The starting design is an antibody Fv set against a DUF6894 domain-containing protein from the Rhizobium/Agrobacterium group. The structures and binding effects described here are computed, not measured, and may be mistaken.

Target: MEHYFFDLHFGDERVVDEDGVDHFDEGSALYYGQRIADRIGRDTDYRSLKVHVRALDGSVLAIVAASSGRAGEQMALIGR

Starting design: VH: EVQLVESGGGLVQPGGSLRLSCAASGFTGNVRQFHWVRQAPGKGLEWVAYIDLYWNEIYYADSVKGRFTISADTSKNTAYLQMNSLRAEDTAVYYCARLYLVLKREDFKLEYENYWGQGTLVTVSS VL: DIQMTQSPSSLSASVGDRVTITCRASQSIGSRLAWYQQKPGKAPKLLIYSASNLQSGVPSRFSGSRSGTDFTLTISSLQPEDFATYYCQQYSFYPLTFGQGTKVEIK

Predicted starting complex, target first:
């Protein structure tokens, strides 16, 4: 179990994930990040949303976007 | 209990300086971002300044650029507003606020969280 | 900068009246608009966020709606504690900007 953070970026705004959530591994965290991006990105106000998946040490492991028009790229991020 | 407490207001002559403080307590996460919002007597709300210590971003209203400086000290959970070259039109109650979006994980909804202090009065008068 | 044009600037109403306050953004802000209530000597209190979402603890007689860049706050049945000044605020872009305010007074 490792602790991961999911920061949201859109337009000039950012939403920092202060609490984070435990995931078994990086693959689980990336899948969760993609779910956030897809769910929030359904709203037209947030189509530009990017989710920064961040490790406990502050490093950004991946940046994911909503899967519309990007299904292949999304699967590659999850497939780890 | 979550609190924001402003201090440092008072009477000052035009051209003078004043430093406001905003002490944050009772928050469970890191206190990274602060707003200053002012309200002249009998007037509406005017956003003044914002700092985000995580992204190292600072924004000012045009009415105060070059005269006011926002800063913060994470070790004290305290924000500051240094006000220089004060003018009569800067007379207002100054509120410290934390205004930010939060992701609700239960339903993946963004919510706008909102915390305000009680305000501190700044009077700029001869 | 995004200007928020709020109307009316004041209104008089009786307890039980339906009250409607409007706010127009000078450009698209999506649904990132908040409504505040402020009583004399107090800090603003959040009522509505994201144009239509009721803040926890706020009575259900308050509601918000959006049509393009036009936003509406409605109080379905005005209560004595609702006599206050109301502000809209956009939070889509810096600088954050407020409407001019609407004072709701007893008739």
């Amino acid at each position: 179990m490792e602790h991961y953070f999911f920061d949201l970026h859109f337009g000039d705004e950012r939403v920092v994930d202060e609490d984070g959530v435990d995931h078994f591994d990086e693959g689980s965290a990336l899948y969760y990040g993609q779910r956030i991006a897809d769910r929030i990105g359904r709203d037209t106000d947030y189509r530009s949303l990017k989710v920064h998946v961040r490790a406990l040490d502050g490093s950004v492991l991946a940046i994911v976007a909503a899967s519309s028009g990007r299904a292949g790229e999304q699967m590659a991020l999850i497939g780890r | 209990e979550v609190q924001l407490v402003e201090s440092g207001g008072g009477l000052v002559q035009p051209g003078g300086s004043l430093r406001l403080s905003c002490a944050a307590s009772g928050f469970t996460g890191n206190v990274r971002q602060f707003h200053w919002v002012r309200q002249a007597p009998g007037k509406g709300l005017e956003w003044v300044a914002y700092i985000d210590l995580y992204w190292n971003e600072i924004y000012y209203a045009d009415s105060v650029k070059g005269r006011f400086t926002i800063s913060a000290d994470t070790s004290k959970n305290t924000a500051y507003l240094q006000m220089n070259s004060l003018r009569a039109e800067d007379t207002a109650v100054y509120y410290c606020a934390r205004l930010y979006l939060v992701l609700k994980r239960e339903d993946f909804k963004l919510e706008y969280e909102n915390y305000w202090g009680q305000g501190t009065l700044v009077t700029v008068s001869s | 900068d995004i200007q928020m044009t709020q109307s009316p600037s004041s209104l008089s109403a009786s307890v039980g009246d339906r009250v409607t306050i409007t706010c127009r953004a000078s450009q698209s802000i999506g649904s990132r608009l908040a409504w505040y209530q402020q009583k004399p000597g107090k800090a603003p209190k959040l009522l509505i966020y994201s144009a239509s979402n009721l803040q926890s603890g706020v009575p259900s007689r308050f509601s918000g709606s959006r049509s393009g860049t036009d936003f509406t706050l409605t109080i379905s049945s005005l209560q004595p504690e609702d006599f206050a000044t109301y502000y809209c605020q956009q939070y889509s872009f810096y600088p954050l900007t407020f409407g001019q305010g609407t004072k709701v007074e007893i008739k």

Residues are numbered sequentially along each chain, not by an antibody scheme. CDR-H3 lies across the target's strands and helix, with heavy L103, F108 and L110 against a largely hydrophobic patch that includes target L8, F10, Y32, I36 and Y46. CDR-H2 covers target R14 and V16, while light S31, R32 and R66 gather around target D45.

## Trial 1: heavy L110I

Heavy L110, in CDR-H3, rests on target L8, F10 and Y46. With isoleucine there, predicted affinity is higher. I110 keeps those neighbours and adds target I40, so its branching probably suits this hydrophobic hollow better. It joins the baseline, the best design so far, from which each trial starts.

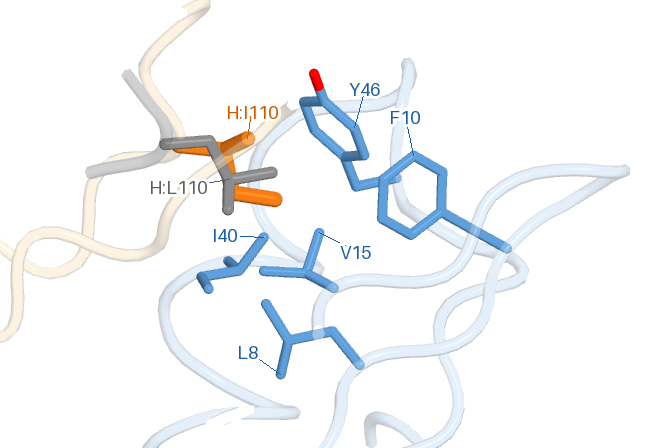
Heavy L110I beside target L8, F10, I40 and Y46, with the old side chain gray, the new one orange and target residues blue. Only one of the repeated predictions is pictured each time, with dashes for its possible hydrogen bonds; the text goes by what most predictions agree on, which may be fewer bonds.

## Trial 2: heavy F108N

Heavy F108 lies along the target helix at Y32, I36 and R39. Asparagine is predicted to diminish binding sharply, and the complex has no reliable pose. A small polar amide likely cannot replace the ring's nonpolar cover, so F108 stays.

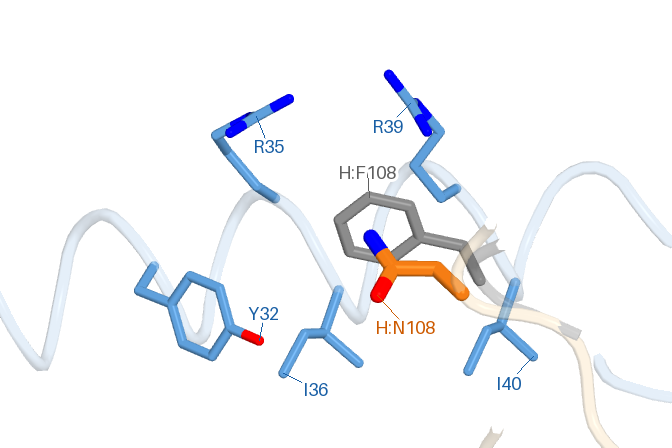
Heavy F108N with target Y32, R35, I36 and R39.

## Trial 3: light S31N

Light S31, in CDR-L1, hydrogen-bonds to target D45 through both backbone and side chain. Predicted affinity is lower with asparagine. N31 makes no lasting contact, and new heavy-chain interactions with target E18, D19 and R54 do not compensate. The compact serine probably fits D45 better, and it is retained.

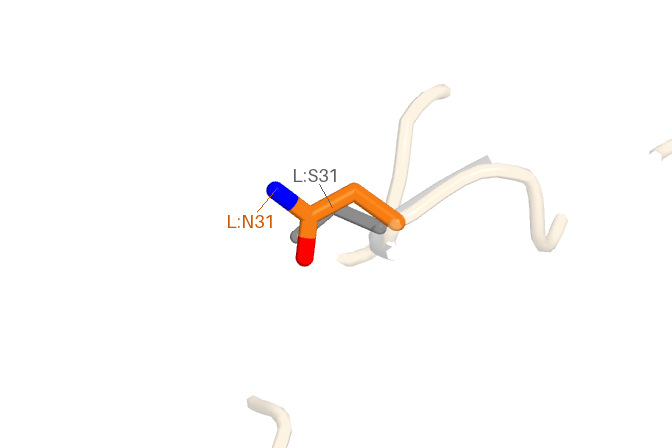
Light S31N, with the old binder overlaid on the new pose and no target residue near enough to draw.

## Trial 4: heavy R105H

Heavy R105, in CDR-H3, forms a salt bridge with target D17. Histidine is predicted to boost binding greatly. H105 hydrogen-bonds to target D17 and Y32 and nestles against both, as well as F6 and V21. A ring with polar nitrogens seems to serve this mixed pocket better than a long, flexible cation. H105 is carried forward.

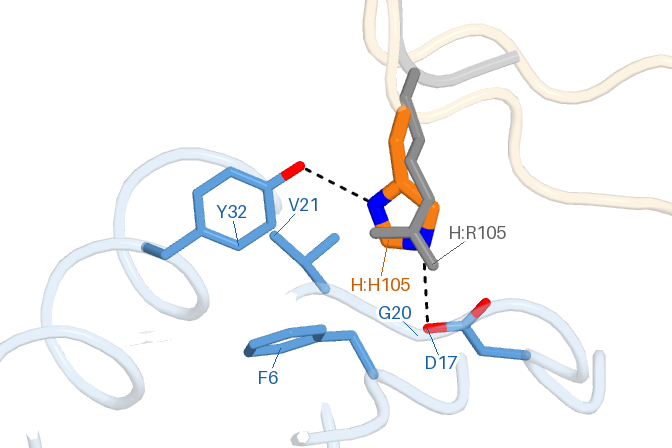
Heavy R105H among target F6, D17, V21 and Y32.

## Trial 5: heavy Y100R

Heavy Y100, also in CDR-H3, has no consistent contact with the target. Arginine gives higher predicted affinity. R100 forms a salt bridge with target E18 and a hydrogen bond to the V16 backbone, and heavy Y54 now engages E18 too. Positive charge plausibly suits this acidic loop, and R100 enters the baseline.

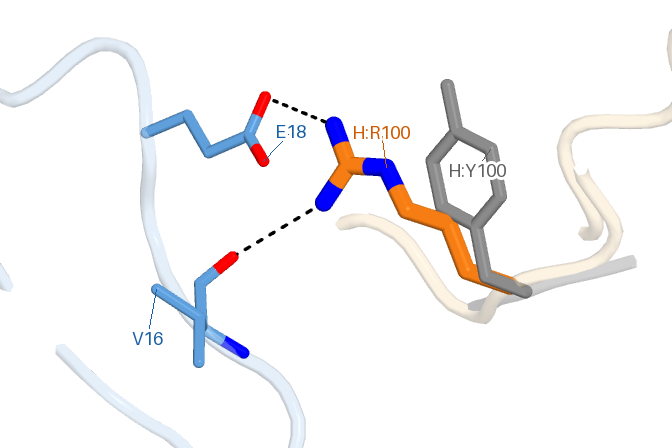
Heavy Y100R near target V16 and E18.

## Trial 6: heavy I110G

Heavy I110 sits among target L8, F10, I40 and Y46. With glycine, predicted affinity is far lower and no dependable pose emerges. Removing the side chain presumably empties the hollow and may loosen the loop. I110 remains.

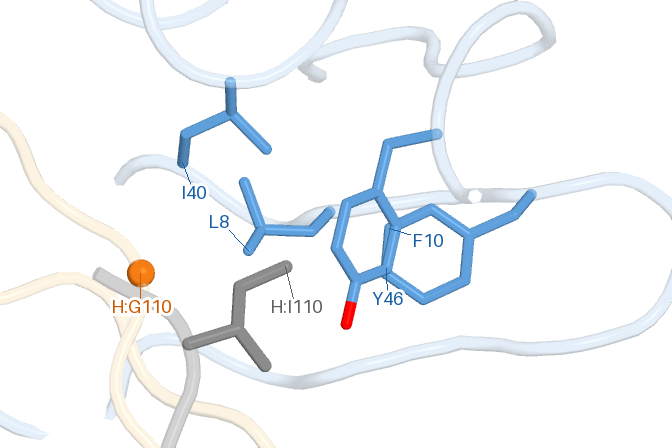
Heavy I110G with target L8, F10, I40 and Y46.

## Trial 7: heavy G29H, heavy W55Y, light S92R

Heavy G29 in CDR-H1 and light S92 in CDR-L3 have no steady target partners, while heavy W55 in CDR-H2 covers target R14 and V16. Together, the substitutions are predicted to boost binding, and all are kept.

Heavy H29 hydrogen-bonds to target D19 and the E18 backbone, heavy Y55 preserves the tryptophan's contacts, and light R92 forms salt bridges with target D12 and E13. New partners for the acidic residues are a plausible explanation, but no single substitution can be credited.

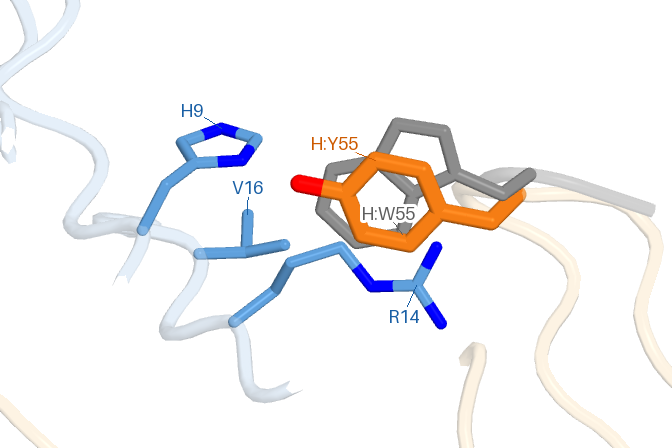
Heavy W55Y beside target H9, R14 and V16.

## Trial 8: heavy L103I, light R32K, light F93M

Heavy L103 touches target L8 and I36. Light R32 leans on target F10 and Y46 and forms salt bridges with E13 and D45, while light F93 only grazes target D12. Predicted affinity falls for this combination, which is dropped.

Heavy I103 trades I36 for D17, light K32 lacks the salt bridges, and light M93 stays marginal. Heavy I110 also loses target F10. Weaker packing, poorer charge pairing or both could be responsible.

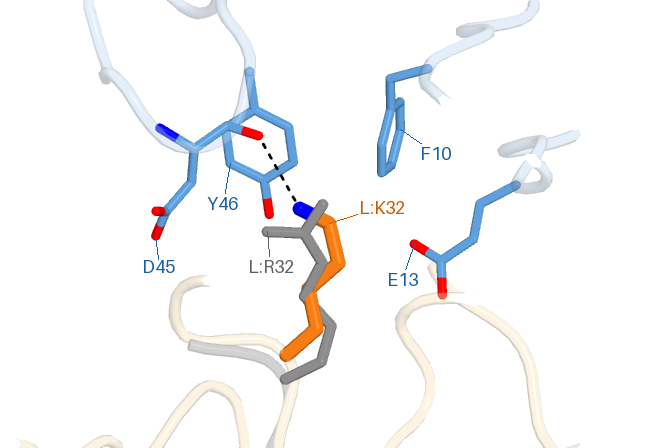
Light R32K with target F10, E13, D45 and Y46.

## Trial 9: heavy F108L

Heavy F108 spans target Y32, R35, I36 and R39 in the baseline. Leucine leaves predicted affinity about the same, retaining all of these but R35. Set beside the asparagine result, this suggests that the helix needs hydrophobic bulk, aromatic or not. The baseline keeps F108.

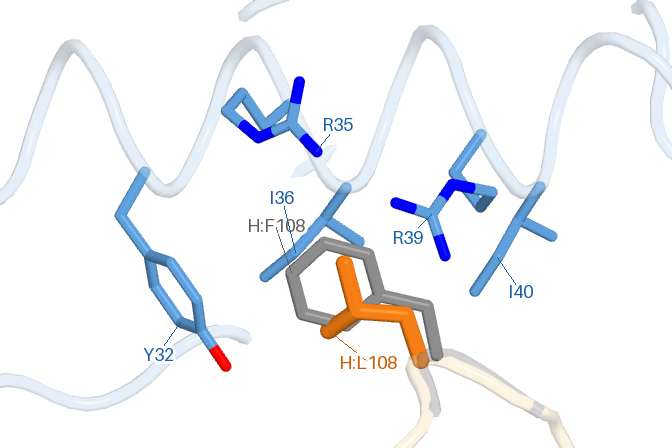
Heavy F108L along target Y32, R35, I36 and R39.

## Trial 10: heavy R100M, heavy H105Y, light Y91H

Heavy R100 pairs with target E18, heavy H105 hydrogen-bonds to target D17 and Y32, and light Y91 in CDR-L3 brushes target E13. The set is predicted to diminish binding and is not adopted.

Heavy M100 cannot form the salt bridge, heavy Y105 occupies the pocket without the hydrogen bond to Y32, and light H91 remains peripheral. Heavy H29 and Y54 also lose hydrogen bonds to E18. A thinner polar network may be the cost, though each substitution's share is unknown.

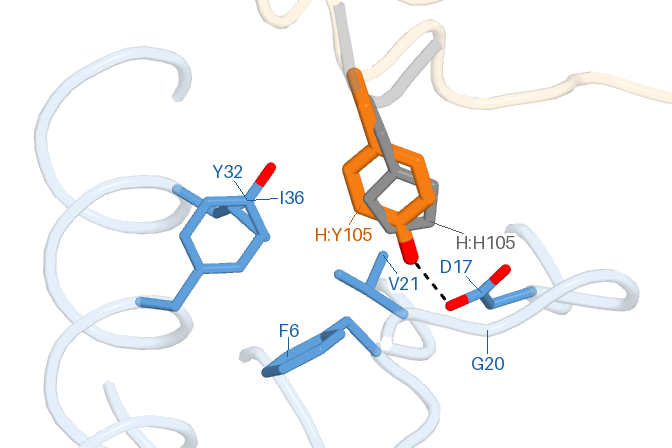
Heavy H105Y among target F6, D17, V21 and Y32.

## Trial 11: heavy Y55K, heavy L103M, light R32N

Heavy Y55 covers target R14 and V16, heavy L103 meets target L8 and I36, and light R32 reaches target F10, E13, D45 and Y46. With these substitutions, predicted affinity is lower, so the baseline holds.

Heavy M103 adds target I40, but light N32 loses steady contact altogether. Heavy K55 gives up V16 and places a positive charge beside target R14, whose salt bridge with heavy E57 disappears. Several of these changes could contribute.

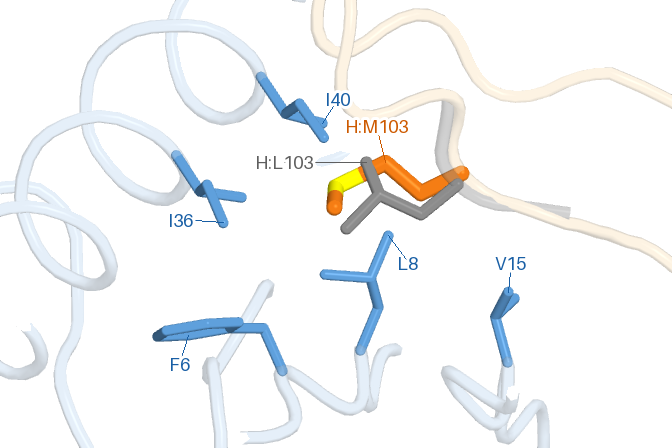
Heavy L103M with target F6, L8, I36 and I40.

## Trial 12: heavy V102L

Heavy V102, in CDR-H3, only skims target V15. Predicted affinity is essentially unchanged with leucine. L102 comes no more firmly into contact, so its extra bulk appears to go unused. V102 stays.

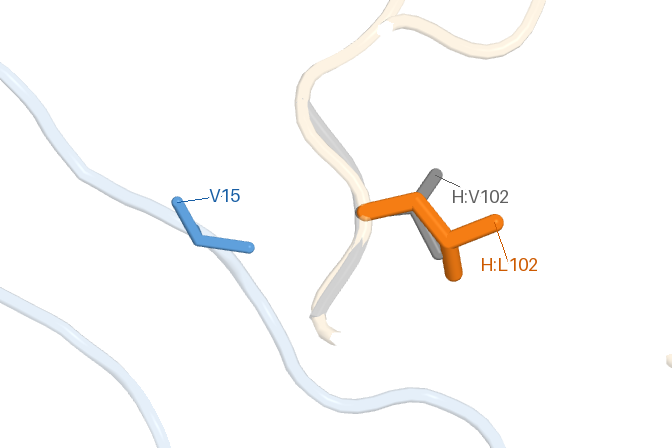
Heavy V102L near target V15.

## Trial 13: heavy Y54H

Heavy Y54, in CDR-H2, lies against target V16 and E18 and hydrogen-bonds to the latter. Histidine makes no clear difference to predicted binding. H54 preserves the V16 contact and the hydrogen bond, suggesting that either polar ring can serve. Y54 is retained.

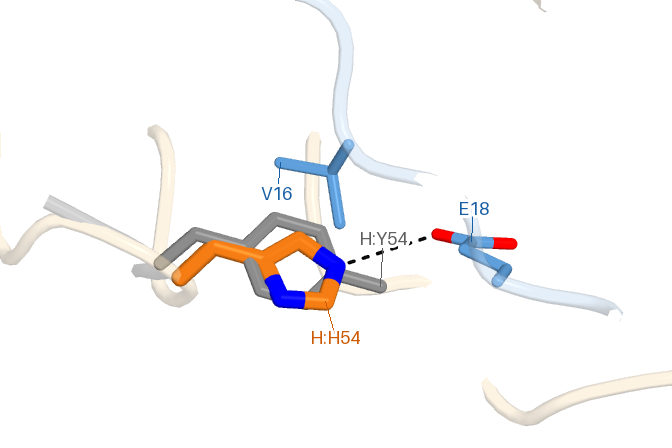
Heavy Y54H beside target V16 and E18.

## Trial 14: light F93L

Light F93, in CDR-L3, sits at the rim and just reaches target D12. With leucine, predicted affinity holds level. L93 is equally marginal, probably because a nonpolar side chain offers an aspartate little. The substitution is left out.

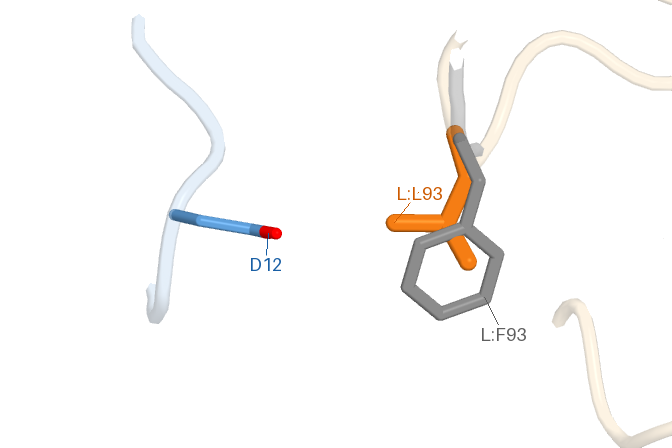
Light F93L near target D12.

## Trial 15: heavy Y55F

Heavy Y55 rests on target R14 and V16. Removing its hydroxyl leaves predicted binding much as it was. F55 touches the same residues, so the ring likely does the work. Y55 remains.

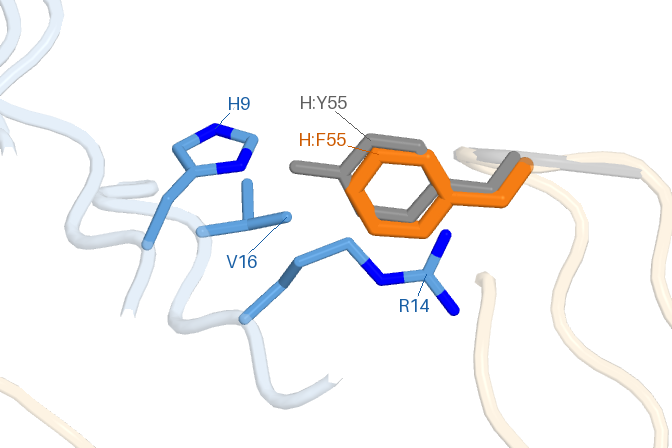
Heavy Y55F with target H9, R14 and V16.

## Trial 16: heavy R100V, heavy F108W, light R32K

Heavy R100 pairs with target E18, heavy F108 covers the target helix, and light R32 pairs with target E13 and D45. Predicted affinity is about equal after these substitutions, and the baseline is unchanged.

Heavy V100 loses contact, light K32 keeps its salt bridge to E13 but not D45, and light R66 lets go of D45 too. Heavy W108, meanwhile, adds target I40 and a hydrogen bond to Y32. Gains may offset losses, and neither arginine appears indispensable in this setting.

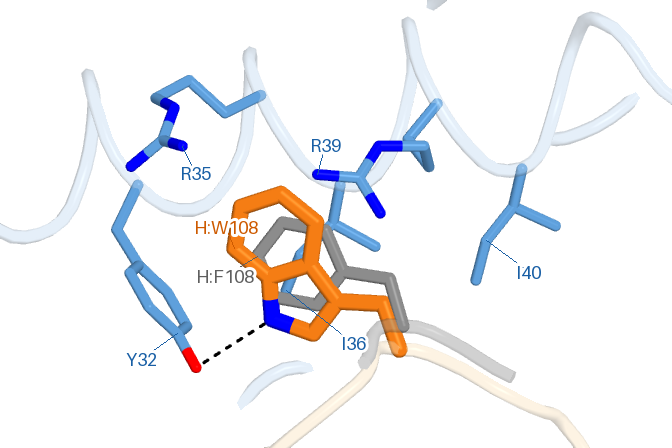
Heavy F108W along target Y32, R35, I36, R39 and I40.

## Trial 17: heavy V102M

Heavy V102 has only its faint contact with target V15. Methionine neither raises nor lowers predicted affinity appreciably. Like leucine, it merely brushes V15, which suggests this position contributes little directly. V102 is kept.

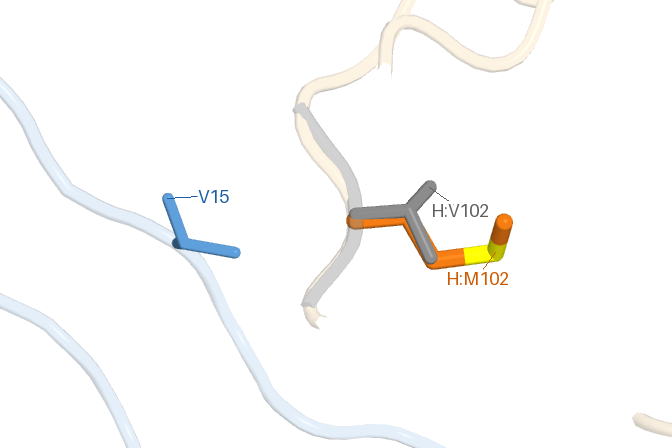
Heavy V102M near target V15.

## Trial 18: heavy I110W, light Y91N, light R92Y

Heavy I110 fills the hollow of target L8, F10, I40 and Y46. Light Y91 grazes target E13, and light R92 forms salt bridges with target D12 and E13. This combination is predicted to diminish binding and is set aside.

Heavy W110 loses F10, and light N91 stays marginal. Light Y92 touches target F10 and G11 and exchanges the salt bridges for backbone hydrogen bonds, while light S31 and R32 each lose a hydrogen bond to target D45. An oversized ring or the missing charge could explain the drop, but their effects cannot be separated.

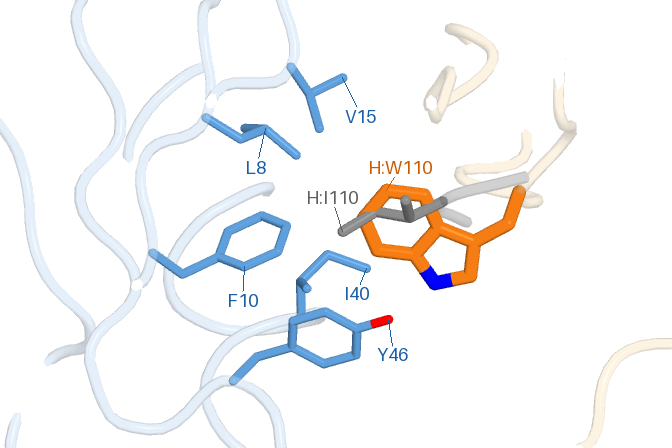
Heavy I110W among target L8, F10, I40 and Y46.

## The resulting design

The best design overall is the baseline reached in trial 7, carrying heavy G29H, W55Y, Y100R, R105H and L110I, plus light S92R. Its predicted affinity is far higher than the starting design's, and its interface is modelled with confidence.

Final design: VH: EVQLVESGGGLVQPGGSLRLSCAASGFTHNVRQFHWVRQAPGKGLEWVAYIDLYYNEIYYADSVKGRFTISADTSKNTAYLQMNSLRAEDTAVYYCARLRLVLKHEDFKIEYENYWGQGTLVTVSS VL: DIQMTQSPSSLSASVGDRVTITCRASQSIGSRLAWYQQKPGKAPKLLIYSASNLQSGVPSRFSGSRSGTDFTLTISSLQPEDFATYYCQQYRFYPLTFGQGTKVEIK

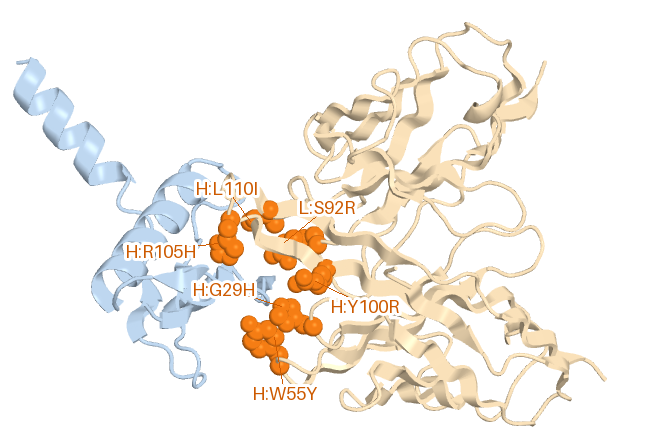
The final complex, with the target pale blue, the binder pale orange and side chains that differ from the start as orange spheres.

## What this target wants

The predictions favor a hydrophobic CDR-H3 core. Heavy 110 does best with isoleucine against target L8, F10, I40 and Y46, and heavy 108 needs nonpolar bulk, such as phenylalanine or leucine, over the helix. Heavy L103 lies alongside on target L8 and I36. At heavy 105, histidine is strongly preferred to arginine, probably because it both packs and hydrogen-bonds between target D17 and Y32.

Around that core, the predictions favor cations and hydrogen-bond donors facing the acidic residues: heavy R100, H29 and a polar ring at heavy 54 by target E18 and D19, light R92 by target D12 and E13, and light S31 and R32 by target D45. Heavy H29 and light R92 and R32 were varied only in combinations, so their individual value is less certain. An aromatic ring at heavy 55 suits target R14 and V16.

The clearest things to avoid are glycine at heavy 110, a small polar residue like asparagine at heavy 108, and asparagine in place of light S31. Hydrophobic swaps at heavy 102 and light 93 bring no predicted gain.